Designing a minibinder against BAG family molecular chaperone regulator 1

A glycine between two lysines marks this site on BAG family molecular chaperone regulator 1 from Amphimedon queenslandica. Having no side chain, it lets a helix lie close to its loop.

Target sequence: MSNSINIHVSHGSKVEDILLEDPDSTSIGDLKAIIHEKFGVPIEAQKLIFKGKTLRKEDELVSEAGIKNNSKIMLLGRKTDPAQDECLKKLDNISESTNTIERKIKKVEQELEGIEKGFLLSELVSESCDKLRKQSLSCNENLMKNLEELDTIVPSATETLVRGKRKTLVVHIQSLMVLTDKLTDRIATASTK

Starting binder, 63 residues: SVYLRQMAEKAAMLPRSRRRLAELRRAGAKSEEAQKDLRDTEQRVVDLPDIIATLAEYWPESQ

The predicted pose of the binder on its target:
Amino acid sequence: MSNSINIHVSHGSKVEDILLEDPDSTSIGDLKAIIHEKFGVPIEAQKLIFKGKTLRKEDELVSEAGIKNNSKIMLLGRKTDPAQDECLKKLDNISESTNTIERKIKKVEQELEGIEKGFLLSELVSESCDKLRKQSLSCNENLMKNLEELDTIVPSATETLVRGKRKTLVVHIQSLMVLTDKLTDRIATASTK
Amino acid sequence: SVYLRQMAEKAAMLPRSRRRLAELRRAGAKSEEAQKDLRDTEQRVVDLPDIIATLAEYWPESQ
């Protein structure tokens, strides 16, 4: 004899009926896996809302959570979108590249501060400043390449997550380019001493 | 639309749950059934603000 129940899961305006064949042996984790298949929302992104509670105990059984035939569950979470996921992956790669460049800029700034404070022998200053100048110009070049790569990412008008992350990264890169311009001027000044 | 309706439903549920929690604490949870009701109500009061905030994140995207 079947022990099955039907539950109604909503995700925005989309409502799906889910048959659970044995609620006494189906965990909340198992339910999340079924919902992943039906709605395309990654398990780690799901919030399942039942009677004003978030179902957090993945090992709890559906029956133990009080879920019965015709129970209504609200799903919150963004489903996977391959085009959006590709954009997010590109943004993450550019962000990591930018962070690497930022670390190089900070190293240049740190070495320059030592020169400005007179910690380097005067006969070595010109050579060290030339090295720092080349490193600063390289950082600026790589920042420009990152901006150019960002231009290839064209989010749709409704992709607010991609658009927001792109904007944040543009602002970050531009701030680093301002910093490298100031470092170039400071290096030139230090070189004439 | 759908997220605004869901926010309104949860926003109405929160004060009812707070009142129910106060009632259950005042009466004392003597039976297993009353203890479960108390725990469920406590969890609902904790969860509803987070649920409403999550729904609010989705509402601008649905406009």

All structures and binding outcomes here are computed predictions, not measurements. Each trial mutates the working design, meaning the best binder so far.

1. With A8G/E32A/R44N/P60M, would the binder hold the target more firmly? Prediction: No, less firmly. Of these binder positions, only 44, in the second helix, steadily touches the target. Asn44 keeps arginine's hydrogen bond to the target's Lys51 backbone but loses its packing against Gly52, perhaps for lack of reach. Elsewhere, binder Lys10 gains contact with target Met74, and binder Tyr58 leaves target Arg78. No single mutation can be blamed, and the starting binder remains the working design.

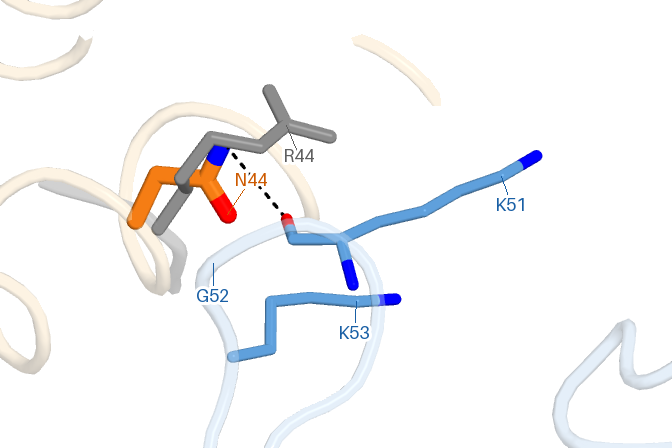
R44N beside target Lys51, Gly52 and Lys53, with the old side chain gray, the new one orange and target residues blue. Dashes in these pictures mark polar contacts in a single prediction; a bond that most other predictions lack is treated as absent in the text.

2. Is it true that A8G/K10M/R44Q/Y58I would leave binding unaffected? Prediction: No, binding would rise. Binder Gln44 keeps the bond to the target's Lys51 backbone and rests against Lys53 instead of Gly52. Binder Ile58 retains target Leu76 but gives up tyrosine's contacts with Gly77 and Arg78. Binder Leu55 loses target Met74, and Gly8 and Met10 in the first helix make no lasting contact. These contacts do not readily explain the gain. All four mutations enter the working design.

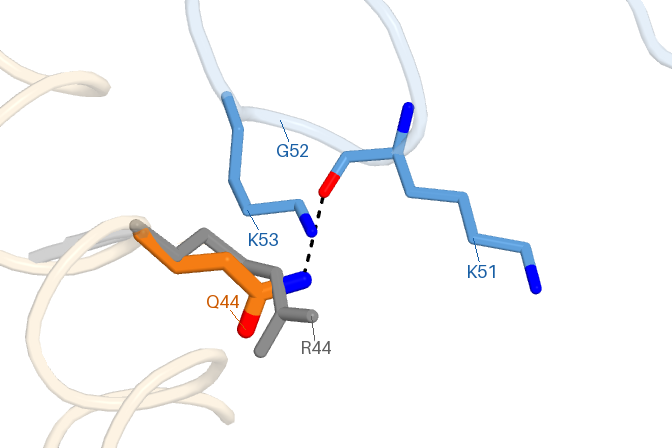
R44Q beside target Lys51, Gly52 and Lys53.

3. Would Q6E/M13K/D47T/I58V make the binder better? Prediction: Probably not; it looks far worse. The variant cannot be placed reliably, so only the old contacts offer clues. Binder Asp47, in the second helix, forms a salt bridge with target Arg56 and a hydrogen bond to the target's Thr54 backbone. Threonine removes that charge, while M13K adds a positive one near target Lys51. Either could hurt, as could altering the contacts with target Met74 and Leu76.

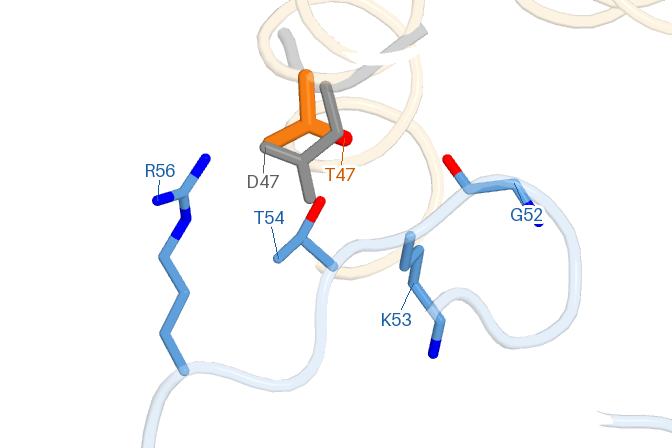
D47T overlaid on the working design's pose, near target Lys53, Thr54 and Arg56.

4. Is Q6L/M13Q/Q44Y/D47Q a poorer binder than the working design? Prediction: Yes, a far poorer binder. No dependable bound arrangement emerges. Neutral Gln47 cannot preserve the binder's salt bridge to target Arg56, and Tyr44 puts a bulky ring where glutamine meets the target's Lys51 backbone. Their effects cannot be separated here from those of the two first-helix mutations.

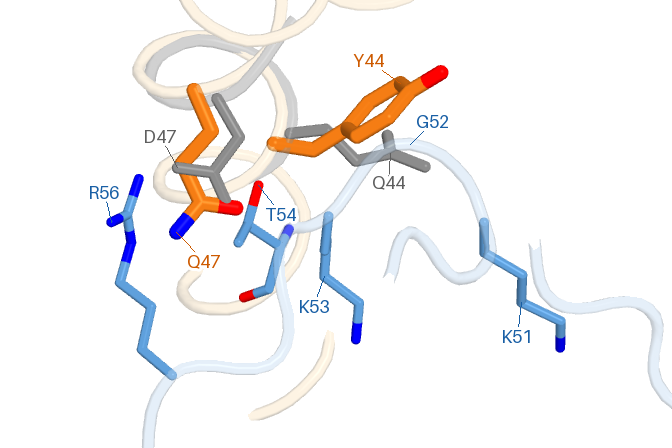
D47Q/Q44Y overlaid on the working design's pose, near target Lys51 through Thr54 and Arg56.

5. What does D47T alone do to binding? Prediction: It greatly impairs binding. Binder Asp47 lies against target Lys53 and Thr54, bonds to the latter's backbone and pairs with Arg56. Threonine merely grazes target Gly52, Lys53 and Thr54. This mutation is sufficient for a large loss, probably because a neutral, branched side chain cannot replace a carboxylate that serves both backbone and arginine.

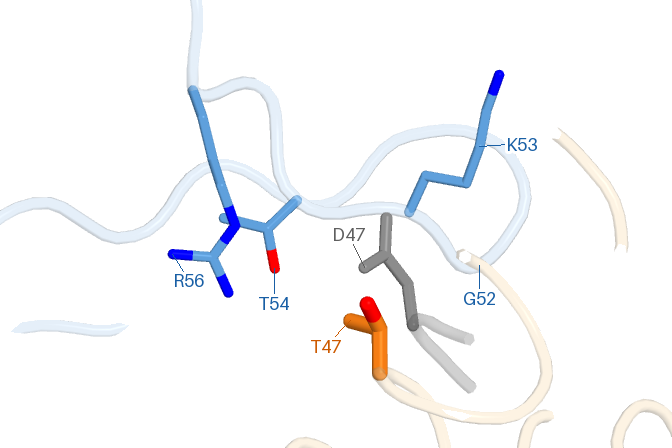
D47T beside target Gly52, Lys53, Thr54 and Arg56.

6. Is binding impaired by Y3I/L48R/I51V/L55K? Prediction: Yes, severely impaired. The variant's position is uncertain. In the working design, Leu48, Ile51 and Leu55 cover target Gly52, Ile49 and Leu76, while binder Tyr3 touches target Gly12. Replacing both leucines with positive residues plausibly spoils nonpolar packing and repels nearby target lysines, though the smaller side chains at binder positions 3 and 51 may contribute.

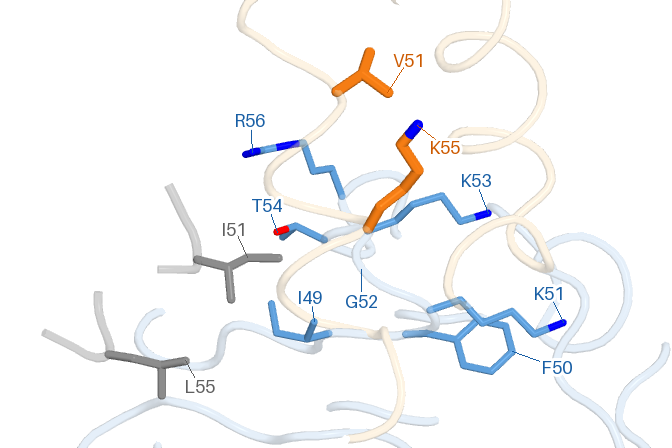
I51V/L55K overlaid on the working design's pose, near target Ile49 through Thr54 and Arg56.

7. With Y3H/Q43M/D47E/L55I, would the binder grip the target more firmly? Prediction: No, far less firmly. No convincing complex forms. Binder Glu47 keeps the negative charge, but its extra carbon may misalign it with the target's Thr54 backbone and Arg56. That is tentative, because the other mutations alter residues touching target Gly12, Lys53 and Leu76.

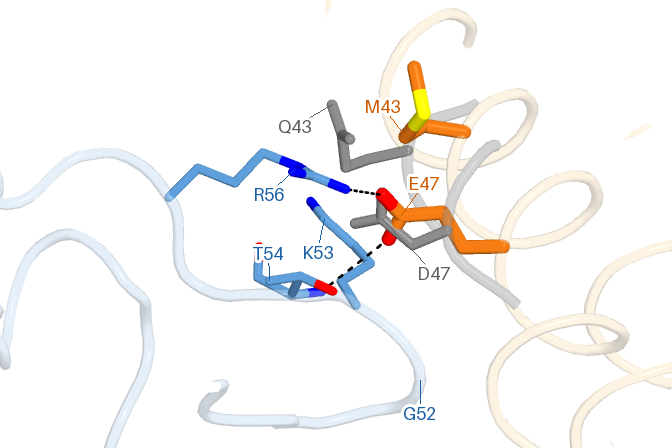
D47E/Q43M beside target Gly52, Lys53, Thr54 and Arg56.

8. Is it true that D47Y would leave binding unaffected? Prediction: No, binding would drop sharply. The binder can no longer be positioned with confidence. Tyrosine lacks the charge that pairs with target Arg56, and its ring may crowd the loop. Since small threonine also fares badly alone, losing aspartate's interactions is a likelier common cause than bulk.

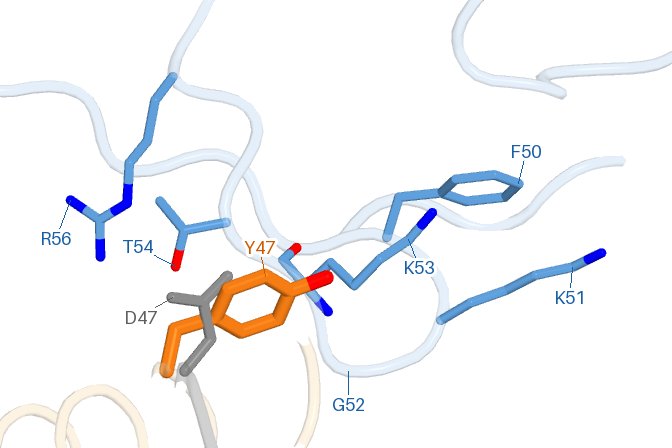
D47Y overlaid on the working design's pose, near target Phe50 through Thr54 and Arg56.

9. Would Q6N/Q43I/L48F/L55D improve the binder? Prediction: Probably not; it looks much worse. The new contacts are unresolved. Binder Asp55 would bring a charge against nonpolar target Leu76, and binder Phe48 might crowd target Gly52. The other mutations replace glutamines lying against target Met74 and Lys53, so the cause remains open.

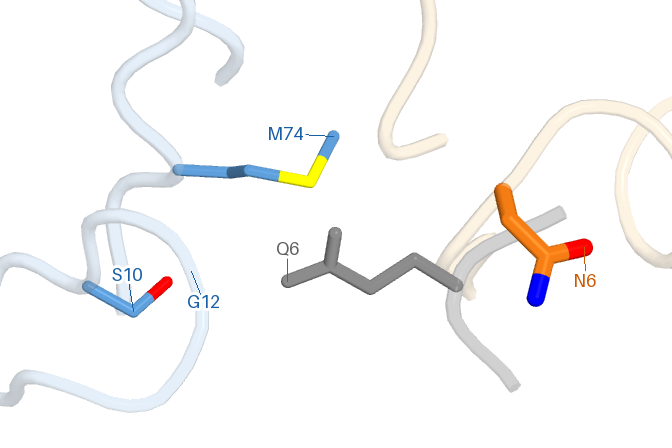
Q6N overlaid on the working design's pose, near target Ser10, Gly12 and Met74.

10. Is V2A/D40T/Q44F/L55Y a poorer binder than the working design? Prediction: Yes, a much poorer one. It finds no reliable seat on the target. D40T removes a salt bridge to target Lys53, and V2A trims a side chain touching target Gly12 and Ser13. Rings at binder positions 44 and 55 may also fit badly, but none of these effects is isolated.

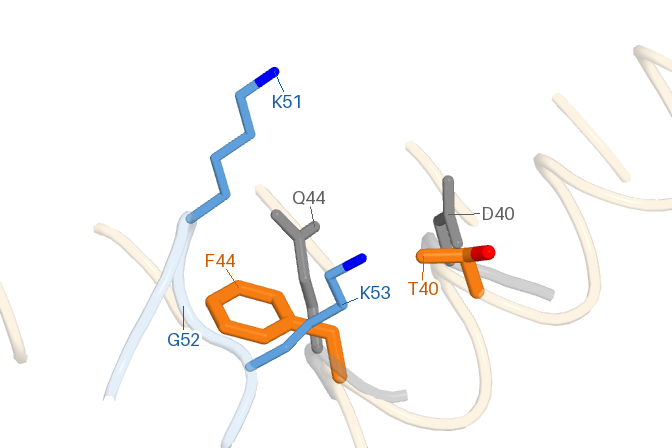
Q44F/D40T overlaid on the working design's pose, near target Lys51, Gly52 and Lys53.

11. What does Q6E/G8A/E33A/Q44R do to binding? Prediction: It leaves binding about unchanged. Binder Glu6 stays against target Met74 and adds a hydrogen bond to Ser10. Binder Arg44 keeps the target's Lys51 and Lys53 contacts and adds Gly52. Elsewhere, binder Val2 trades target Gly12 for Val15, and binder Leu55 regains target Met74. However, binder Asp47 loses packing against target Thr54, and the binder's own Thr54 loses its bond to target Lys47. Gains and losses may cancel, and the mutations are not kept.

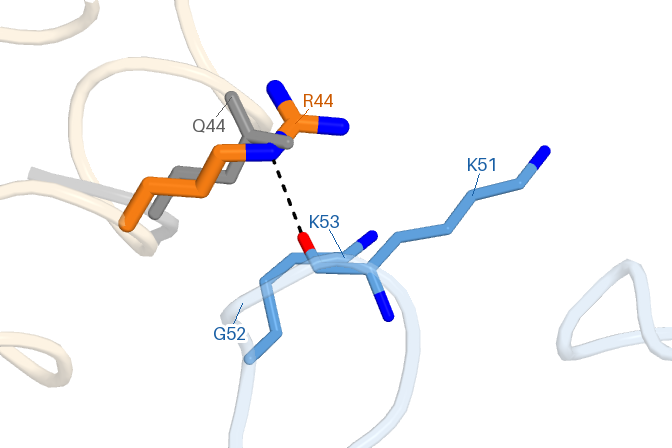
Q44R beside target Lys51, Gly52 and Lys53.

12. Is binding impaired by Q44Y alone? Prediction: Yes, greatly impaired. No trustworthy placement remains. Glutamine and arginine at binder position 44 both bond to the target's Lys51 backbone while lying against the loop, whereas shorter asparagine makes only the bond. Tyrosine's rigid ring probably cannot follow the same path, suggesting a need for reach and flexibility as well as a polar tip.

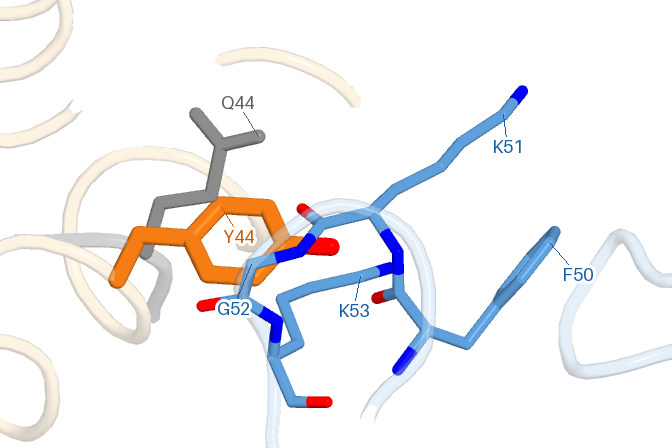
Q44Y overlaid on the working design's pose, near target Phe50 through Lys53.

13. With P15R, would the binder hold on more firmly? Prediction: Yes, more firmly. Neither residue at this first-helix position steadily touches the target, so contacts do not explain the gain. Proline lacks the backbone hydrogen used in helical bonding, and replacing it may steady the helix. P15R joins the working design.

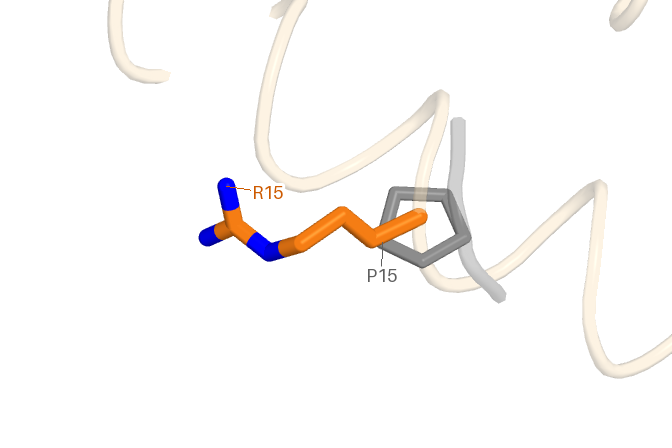
P15R, with no target residue close enough to draw.

14. Is it true that D37E would leave binding unaffected? Prediction: Yes, essentially unaffected. Binder position 37, in the second helix, has no lasting target contact with either side chain. The charge is conserved, and the extra length apparently matters little. The working design keeps Asp37.

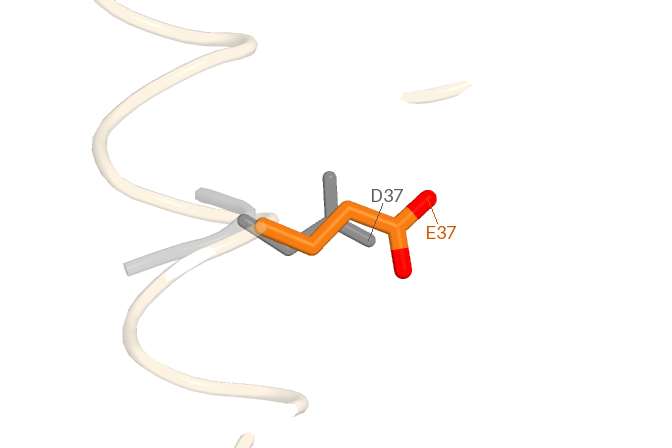
D37E, with no target residue close enough to draw.

15. Would P60M alone make the binder better? Prediction: Probably, yes. Binder position 60, late in the second helix, has no steady target contact before or after. The benefit may instead come from a more regular helix near binder Glu61, which pairs with target Arg78. P60M also belongs to the unfavorable combination in trial 1, a reminder that a group's outcome need not apply to each member. Here it is kept.

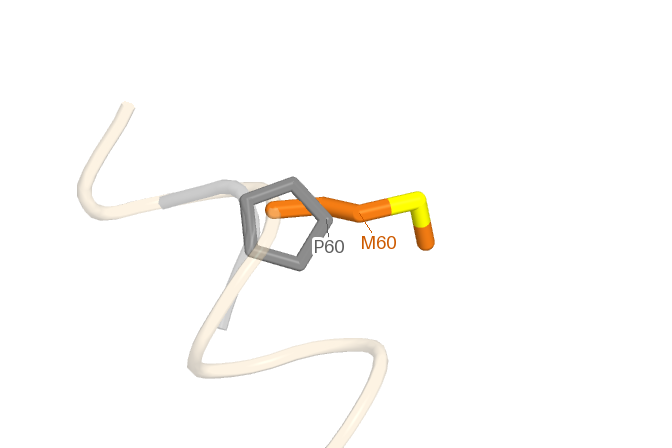
P60M, with no target residue close enough to draw.

The best design carries A8G/K10M/P15R/R44Q/Y58I/P60M. It is predicted to bind far better than the starting binder, with a confidently modelled interface.

Final sequence: SVYLRQMGEMAAMLRRSRRRLAELRRAGAKSEEAQKDLRDTEQQVVDLPDIIATLAEIWMESQ

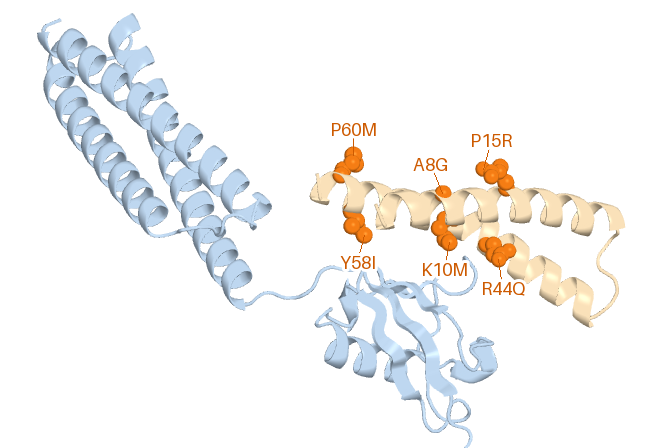
The final complex, with the target pale blue, the binder pale orange and side chains that differ from the start as orange spheres.

The predictions favor a binder whose second helix meets the target's positive loop with aspartate at position 47, engaging the target's Thr54 backbone and Arg56. Binder position 44 suits a long, flexible hydrogen-bond donor, glutamine or arginine, for the target's Lys51 backbone. Single mutations support the importance of both positions. Binder Asp40, Asp50 and Glu61 add modelled salt bridges to target Lys53, Lys47 and Arg78, respectively.

With less direct support, the predictions favor aliphatic side chains at binder positions 48, 51, 55 and 58, covering target Gly52, Ile49, Met74 and Leu76. From the first helix, Val2 and Tyr3 meet target Gly12, while Gln6 and Met10 meet target Met74. The predictions argue against replacing binder Asp47, placing a ring at 44, keeping prolines at 15 and 60 and, more tentatively, putting charges on the binder's nonpolar face.